The target was a MmcQ/YjbR family DNA-binding protein from Listeria.

Target sequence: MNKYPAIHKAALQLKGTKHDYKAEWAADRYFVGKKMFAILGTNKEGRNILTVKVEPSQGEILRIENPAIIPGYHMNKSHWVSVLLDEEQNEEFLAKLLAHSYEQVLQKLPKYRREEIGDM

Starting nanobody, numbered sequentially rather than by an antibody scheme: DVQLVESGGGLVQPGGSLRLSCAASGFTEDNYAMGWFRQAPGKEREFIGAIGRSRDRTYYADSEQGRFTISRDNSKNTLYLQMNSLRPEDTAVYYCAKLGFTRTPGGYPSLKFYWGQGTLVTVSS

A model of the two together, with the target as the first chain:
Amino acid sequence: MNKYPAIHKAALQLKGTKHDYKAEWAADRYFVGKKMFAILGTNKEGRNILTVKVEPSQGEILRIENPAIIPGYHMNKSHWVSVLLDEEQNEEFLAKLLAHSYEQVLQKLPKYRREEIGDM
Amino acid sequence: DVQLVESGGGLVQPGGSLRLSCAASGFTEDNYAMGWFRQAPGKEREFIGAIGRSRDRTYYADSEQGRFTISRDNSKNTLYLQMNSLRPEDTAVYYCAKLGFTRTPGGYPSLKFYWGQGTLVTVSS
Repeated sequence: MNKYPAIHKAALQLKGTKHDYKAEWAADRYFVGKKMFAILGTNKEGRNILTVKVEPSQGEILRIENPAIIPGYHMNKSHWVSVLLDEEQNEEFLAKLLAHSYEQVLQKLPKYRREEIGDM
Repeated sequence: DVQLVESGGGLVQPGGSLRLSCAASGFTEDNYAMGWFRQAPGKEREFIGAIGRSRDRTYYADSEQGRFTISRDNSKNTLYLQMNSLRPEDTAVYYCAKLGFTRTPGGYPSLKFYWGQGTLVTVSS
């Protein structure tokens, strides 16, 4: 059962998003163009996290600003951050991070794929 | 429109000091920390440090050696970089930057750096 329905809804509202659940990670995963842009799960300590893609300098600044934001769990730490969801609960902010991560991934897809998704 | 204008660059002797300013305008949305970057000729842009929007919390890059101080005057919407004990390797274009969410027309919100045009600092005898 998804403990964060607002995050789930916000992710699925992004055009062309696909979702699966990976039992080995106990995590909900969100994809655009078959590339993962967000992971909703737990870290090693059992804390609920949302992991999203950012540029390295953006991640550095985000972590300075917000102690709930830490280096990405299980992901490339320079391009991903994890948000501790018991410490950051602002749904609008989380939705904006989801949208940003989606856009980061979308922009690296081939042009024809980006156009297919935009036509959805 | 977000606009950032750096000033205070110039020629300074090694060991000298210089204070850079960044005047900021157009901050009406979810704006986050402001910071300083620099770019030496032929090199990639390098993060120096940043100051948080609230409570003036500061952070400096691990490579920072304690010679630079970032401060902020919220009443004038201005960011400062005090540089001391300057060395020739500090020669670079210095950029003020601000991180914030923006919305592209017809698109989703995205996190974007807003950049000034830079101010040149030359450290030479």

All structures and binding outcomes here were computed, and none was measured.

The first variant, Y59F/F101M/F113S, was predicted to weaken binding sharply. In the starting nanobody, Y59 in CDR2 lay against target I64, while in CDR3, F101 covered target F93, K96 and L97, and F113 covered target S57, Q58 and I61. The variant could not be placed reliably on the target. Losing two aromatic rings from these helical surfaces was a plausible cause, although no mutation was isolated.

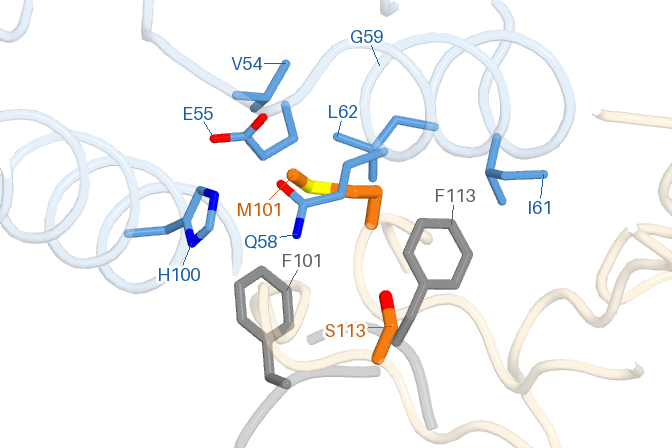
F101M and F113S laid onto the starting pose near target Q58, I61, L62 and H100, with old side chains gray, new ones orange and target residues blue. Here and below, any dashes link polar atoms that lie close in one sampled model; the text follows the consensus of the predictions, so the two can differ.

A33K/L99V/L111Q also brought a large predicted loss of binding, with no trustworthy pose. Binder L99 had rested on target Q58 and I61, and binder L111 on target Q58, L62 and H100. Shortening one leucine and making the other polar may have undone that packing, and lysine may have been too long where binder A33 grazed target I61.

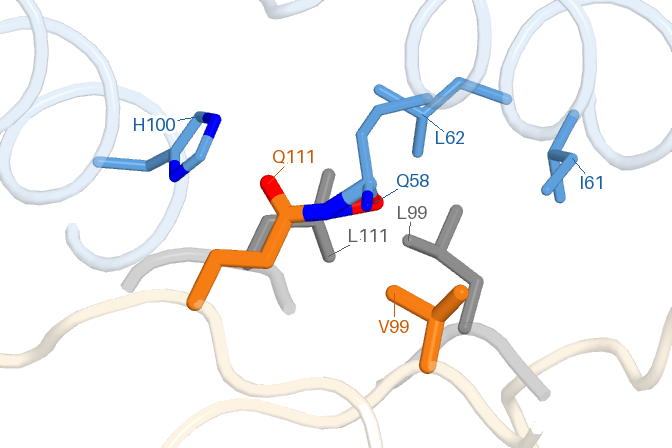
L111Q and L99V with target Q58, I61, L62 and H100.

R53N/Y59F/Y108E was predicted to weaken binding. Binder Y108 had packed against target L14 and Y102 and hydrogen-bonded to the K15 backbone, whereas glutamate found no lasting partner. The pose shifted, and the backbone bond from binder position 53 to target E65 disappeared. F59 still touched target I64, so the other two mutations were the likelier causes.

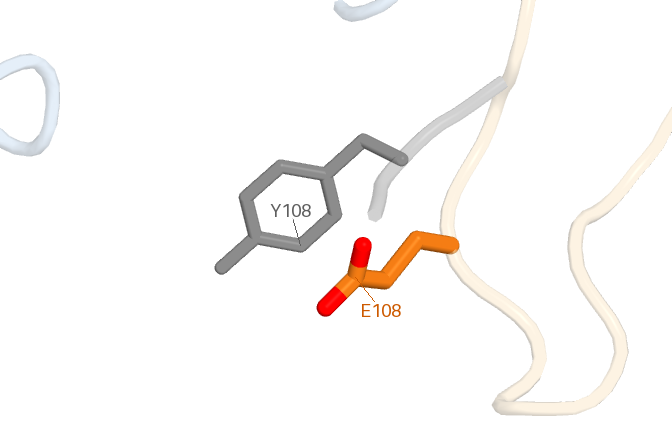
Y108E, with the old binder laid onto the new pose and no target residue near enough to draw.

With A33R/F101D/Y108L, predicted binding fell steeply, and no dependable pose emerged. Aspartate put a charge where binder F101 had met the hydrophobic target residues F93 and L97, and leucine lacked the hydroxyl of binder Y108. Either could have hurt, as could a bulky arginine at 33.

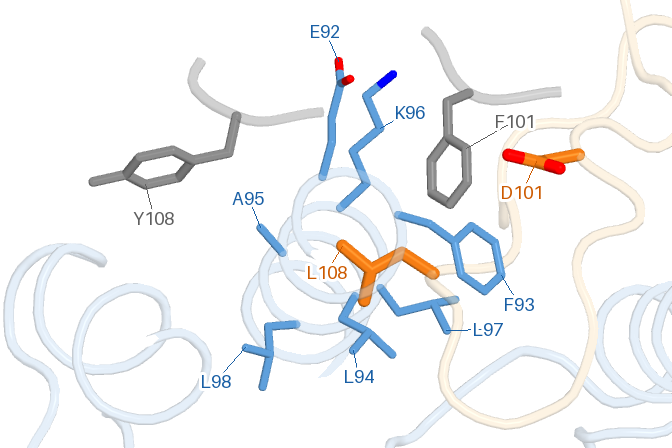
Y108L and F101D laid onto the starting pose, with target F93, K96, L97 and their neighbors.

G106R alone was predicted to strengthen binding, and this variant became the parent, the design on which further mutations were made. The CDR3 glycine had made no consistent contact. Arginine lay along target E103 and L106 and formed salt bridges with target E103 and D119, so its long, positively charged side chain appeared to suit this acidic patch. Nearby, binder T104 and S110 gained hydrogen bonds to target E103 and H100, respectively.

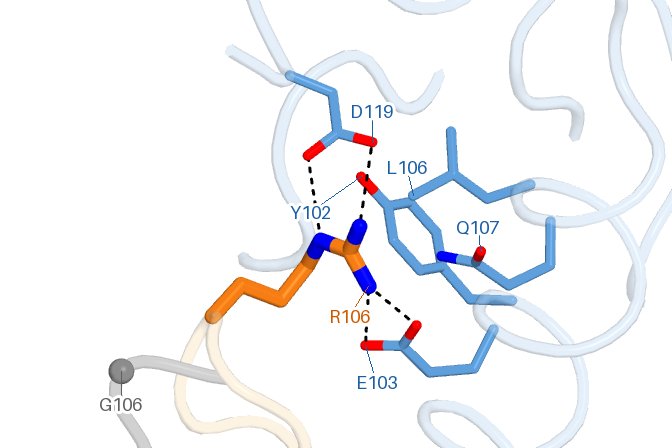
G106R with target Y102, E103, L106, Q107 and D119.

R53W left predicted binding about the same and was not kept. Tryptophan gave up the salt bridge that R53 made with target E65 in this parent but preserved the backbone hydrogen bond, and binder R55 gained a bond to the E65 backbone. The charge at 53 therefore seemed dispensable.

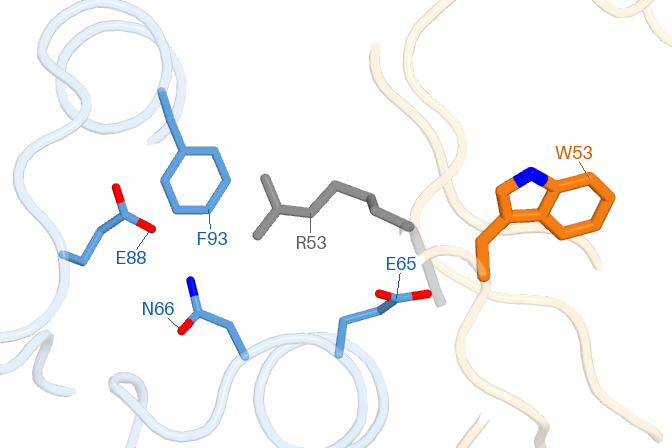
R53W with target E65, N66, E88 and F93.

D30E/Y59T/L111T likewise made little difference to predicted binding, so the parent stayed. Binder position 30 had no stable contact before or after, and T59 still reached target I64. T111 traded packing around target Q58 and L62 for K96 and L97, keeping its backbone bond to H100 and adding one to K96. The new contacts may have offset those lost.

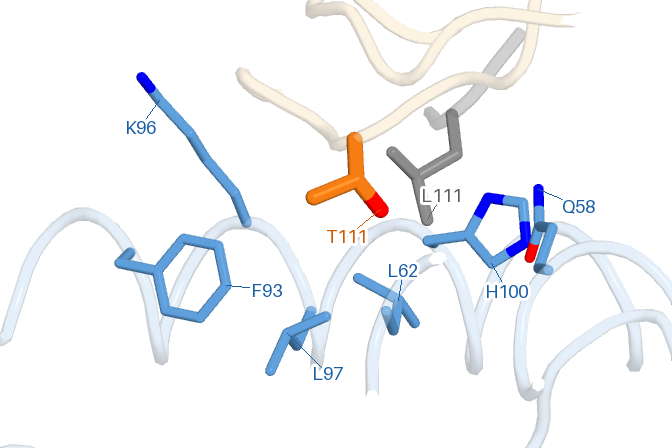
L111T with target Q58, L62, K96, L97 and H100.

For D30E/G52N/L111K, the prediction was much weaker binding, without a reliable pose. D30E had just been tolerated, which pointed toward the other two mutations. Lysine at 111 would have brought a charge into a partly hydrophobic site near target L62, and asparagine might have fitted poorly where binder G52 skimmed target E65.

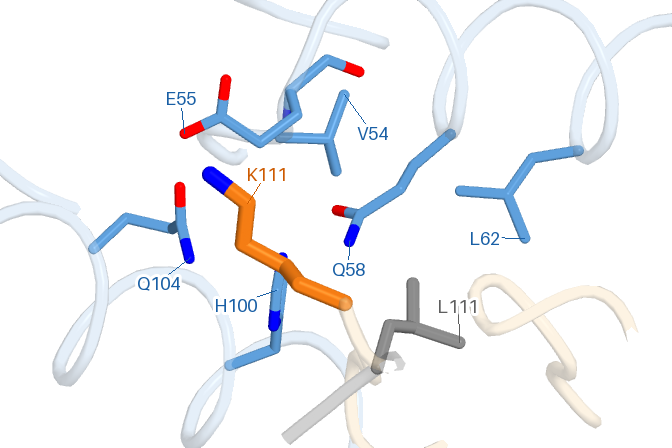
L111K laid onto the parent's pose near target E55, Q58, L62 and H100.

G52S/R53S/L99T was predicted to strengthen binding, and all three mutations joined G106R in the parent. Binder S53 kept the backbone bond to target E65 and replaced the salt bridge with a side-chain hydrogen bond, while S52 only brushed target I64 and E65. Threonine at 99, which offers both a hydroxyl and a methyl group, hydrogen-bonded to target Q58 and packed against L62. The gain could not be assigned to any one change.

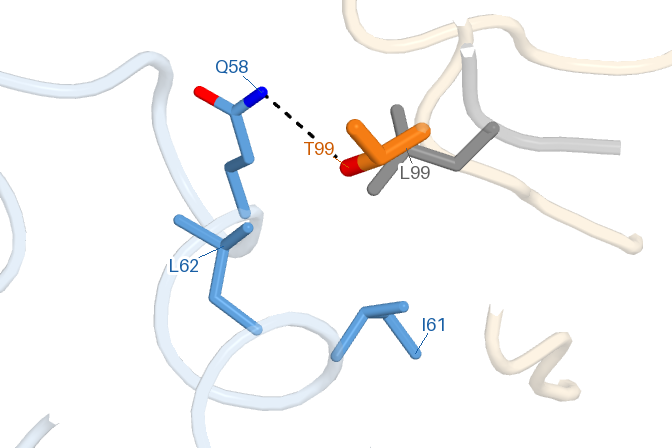
L99T with target Q58, I61 and L62.

The single mutation E29F was predicted to weaken binding greatly. Neither side chain at this CDR1 position made steady contact, yet the pose moved. Binder Y32 and A33 lost contacts with target E65, while framework F47 settled onto target S57 and I61. The contacts did not explain why the mutation had this effect.

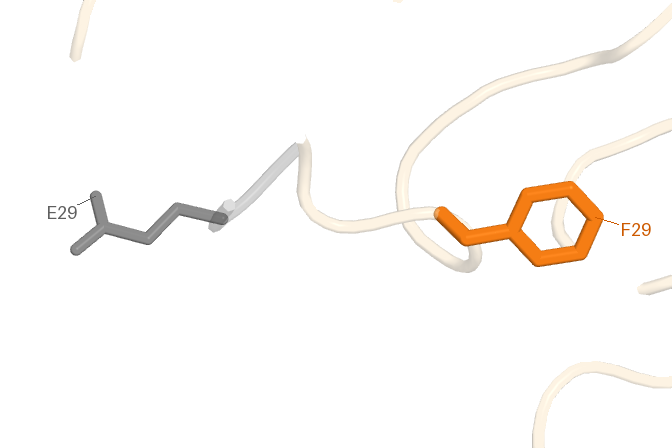
E29F, with the old binder laid onto the new pose and no target residue within drawing distance.

Y32I/G35A/L111W came out far below the parent in predicted binding. Binder Y32 had leaned on target L62 and E65, but isoleucine hardly reached E65. A35 packed against target I61, and W111 touched target Q58 and L62 as well as the K96 and L97 that leucine contacted in this parent. The added bulk may have strained the fit, or simply failed to compensate for the missing tyrosine.

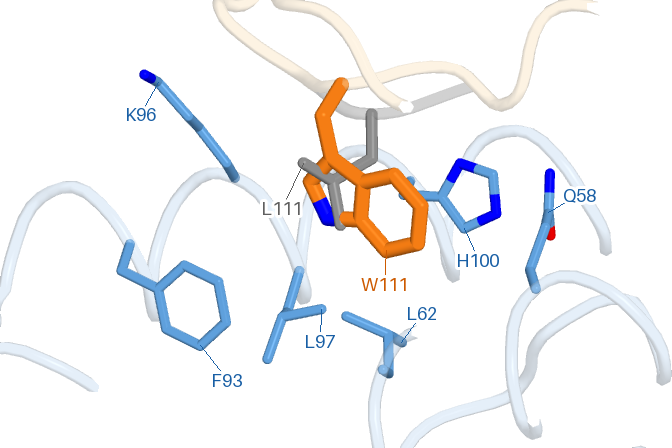
L111W with target Q58, L62, K96, L97 and H100.

T99E/R106S/K112Y weakened predicted binding severely. Glutamate at 99 lost threonine's contacts with target Q58 and L62 and sat close to target E65, where repulsion was likely. Neither S106 nor Y112 held a contact. In this parent, however, binder R106 had already lost its salt bridge to target E103 and K112 touched the target only lightly, so their share of the loss was unclear.

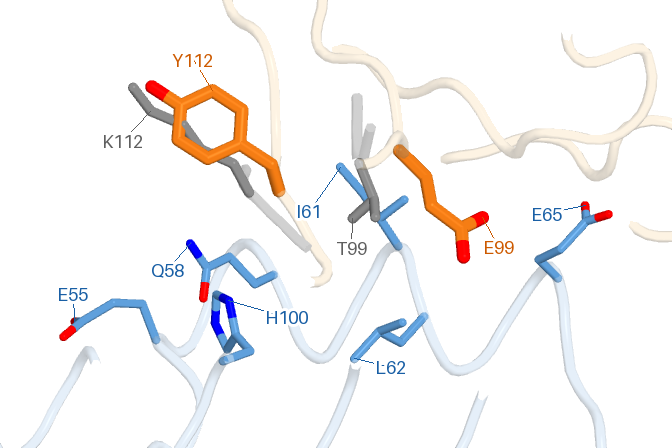
T99E and K112Y with target E55, Q58, L62, E65 and H100.

A large predicted drop in binding followed S52R/Y108R/F113M. Binder R52 reached target E65 and P67, and R108 formed salt bridges with target E103 and D119. In exchange, position 108 let go of target L14 and the K15 backbone, M113 lost target E55, and binder R57 lost target I64 and P67. The new charge pairs apparently could not make up for those losses.

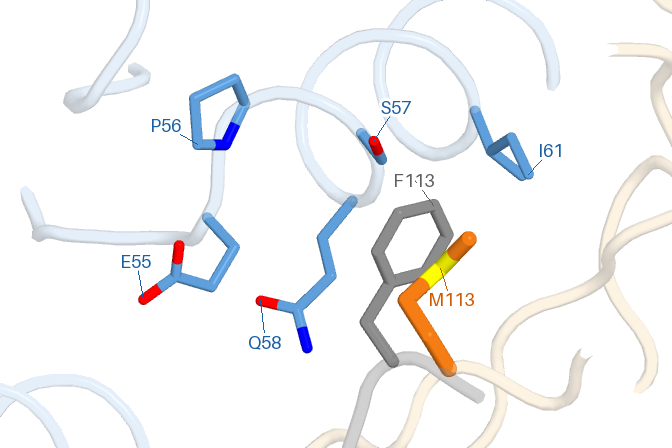
F113M with target E55, P56, S57, Q58 and I61.

Y32R/S53N/Y108V was predicted to weaken binding. Both binder tyrosines gave way to residues that made only glancing contact, R32 with target E65 and F93, and V108 with target L14 and A99. N53 kept the backbone bond to target E65 but lost the side-chain one. Any of these losses could have contributed.

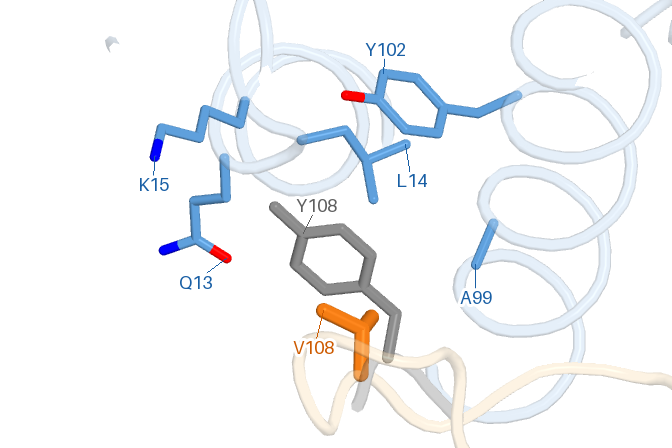
Y108V with target L14, K15, A99 and Y102.

E29F/T99L/T102V strengthened predicted binding and was kept. The restored leucine at 99 gave up the hydrogen bond to target Q58 but packed across Q58, I61 and L62, a plausible match for that largely hydrophobic patch. Binder positions 29 and 102 had no persistent contacts before or after. E29F alone had been very harmful, so its effect seemed to depend on the accompanying mutations, for reasons the contacts did not reveal.

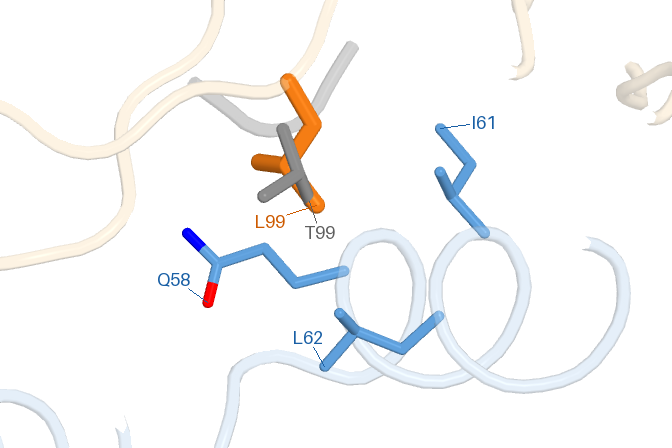
T99L with target Q58, I61 and L62.

This last variant was the best overall and was predicted to bind far more strongly than the start, with a confidently modelled interface. It carried E29F/G52S/R53S/T102V/G106R, with position 99 back at its original leucine.

Final sequence: DVQLVESGGGLVQPGGSLRLSCAASGFTFDNYAMGWFRQAPGKEREFIGAISSSRDRTYYADSEQGRFTISRDNSKNTLYLQMNSLRPEDTAVYYCAKLGFVRTPRGYPSLKFYWGQGTLVTVSS

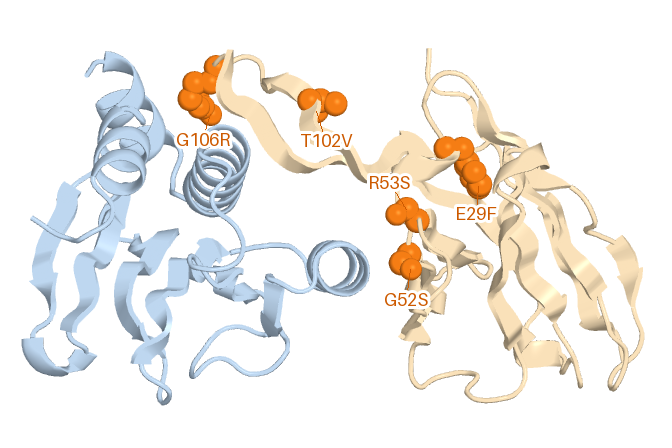
The final complex, with the target pale blue, the binder pale orange and side chains that differ from the start shown as orange spheres.

Overall, the predictions favored a binder that laid hydrophobic CDR3 side chains across the target's helices: L99, L111 and F113 around target Q58, I61 and L62, and F101 on target F93 and K96, with support from framework F37 and F47. They also favored tyrosine at 108, for its ring against target L14 and Y102 and its hydrogen bond to the K15 backbone. Arginine at 106, facing target E103, was the only improvement isolated by a single mutation. In CDR2, the preferred design hydrogen-bonded to target E65 through S53 and R57, with no charge needed at 53.

Threonine was tolerated at 99 and 111. The predictions disfavored variants with a charge at either position, glutamine or tryptophan at 111, a long basic residue at 33, or no aromatic ring at 32, 101, 108 or 113. Those mutations all came in combinations, so they are cautions rather than rules for individual positions.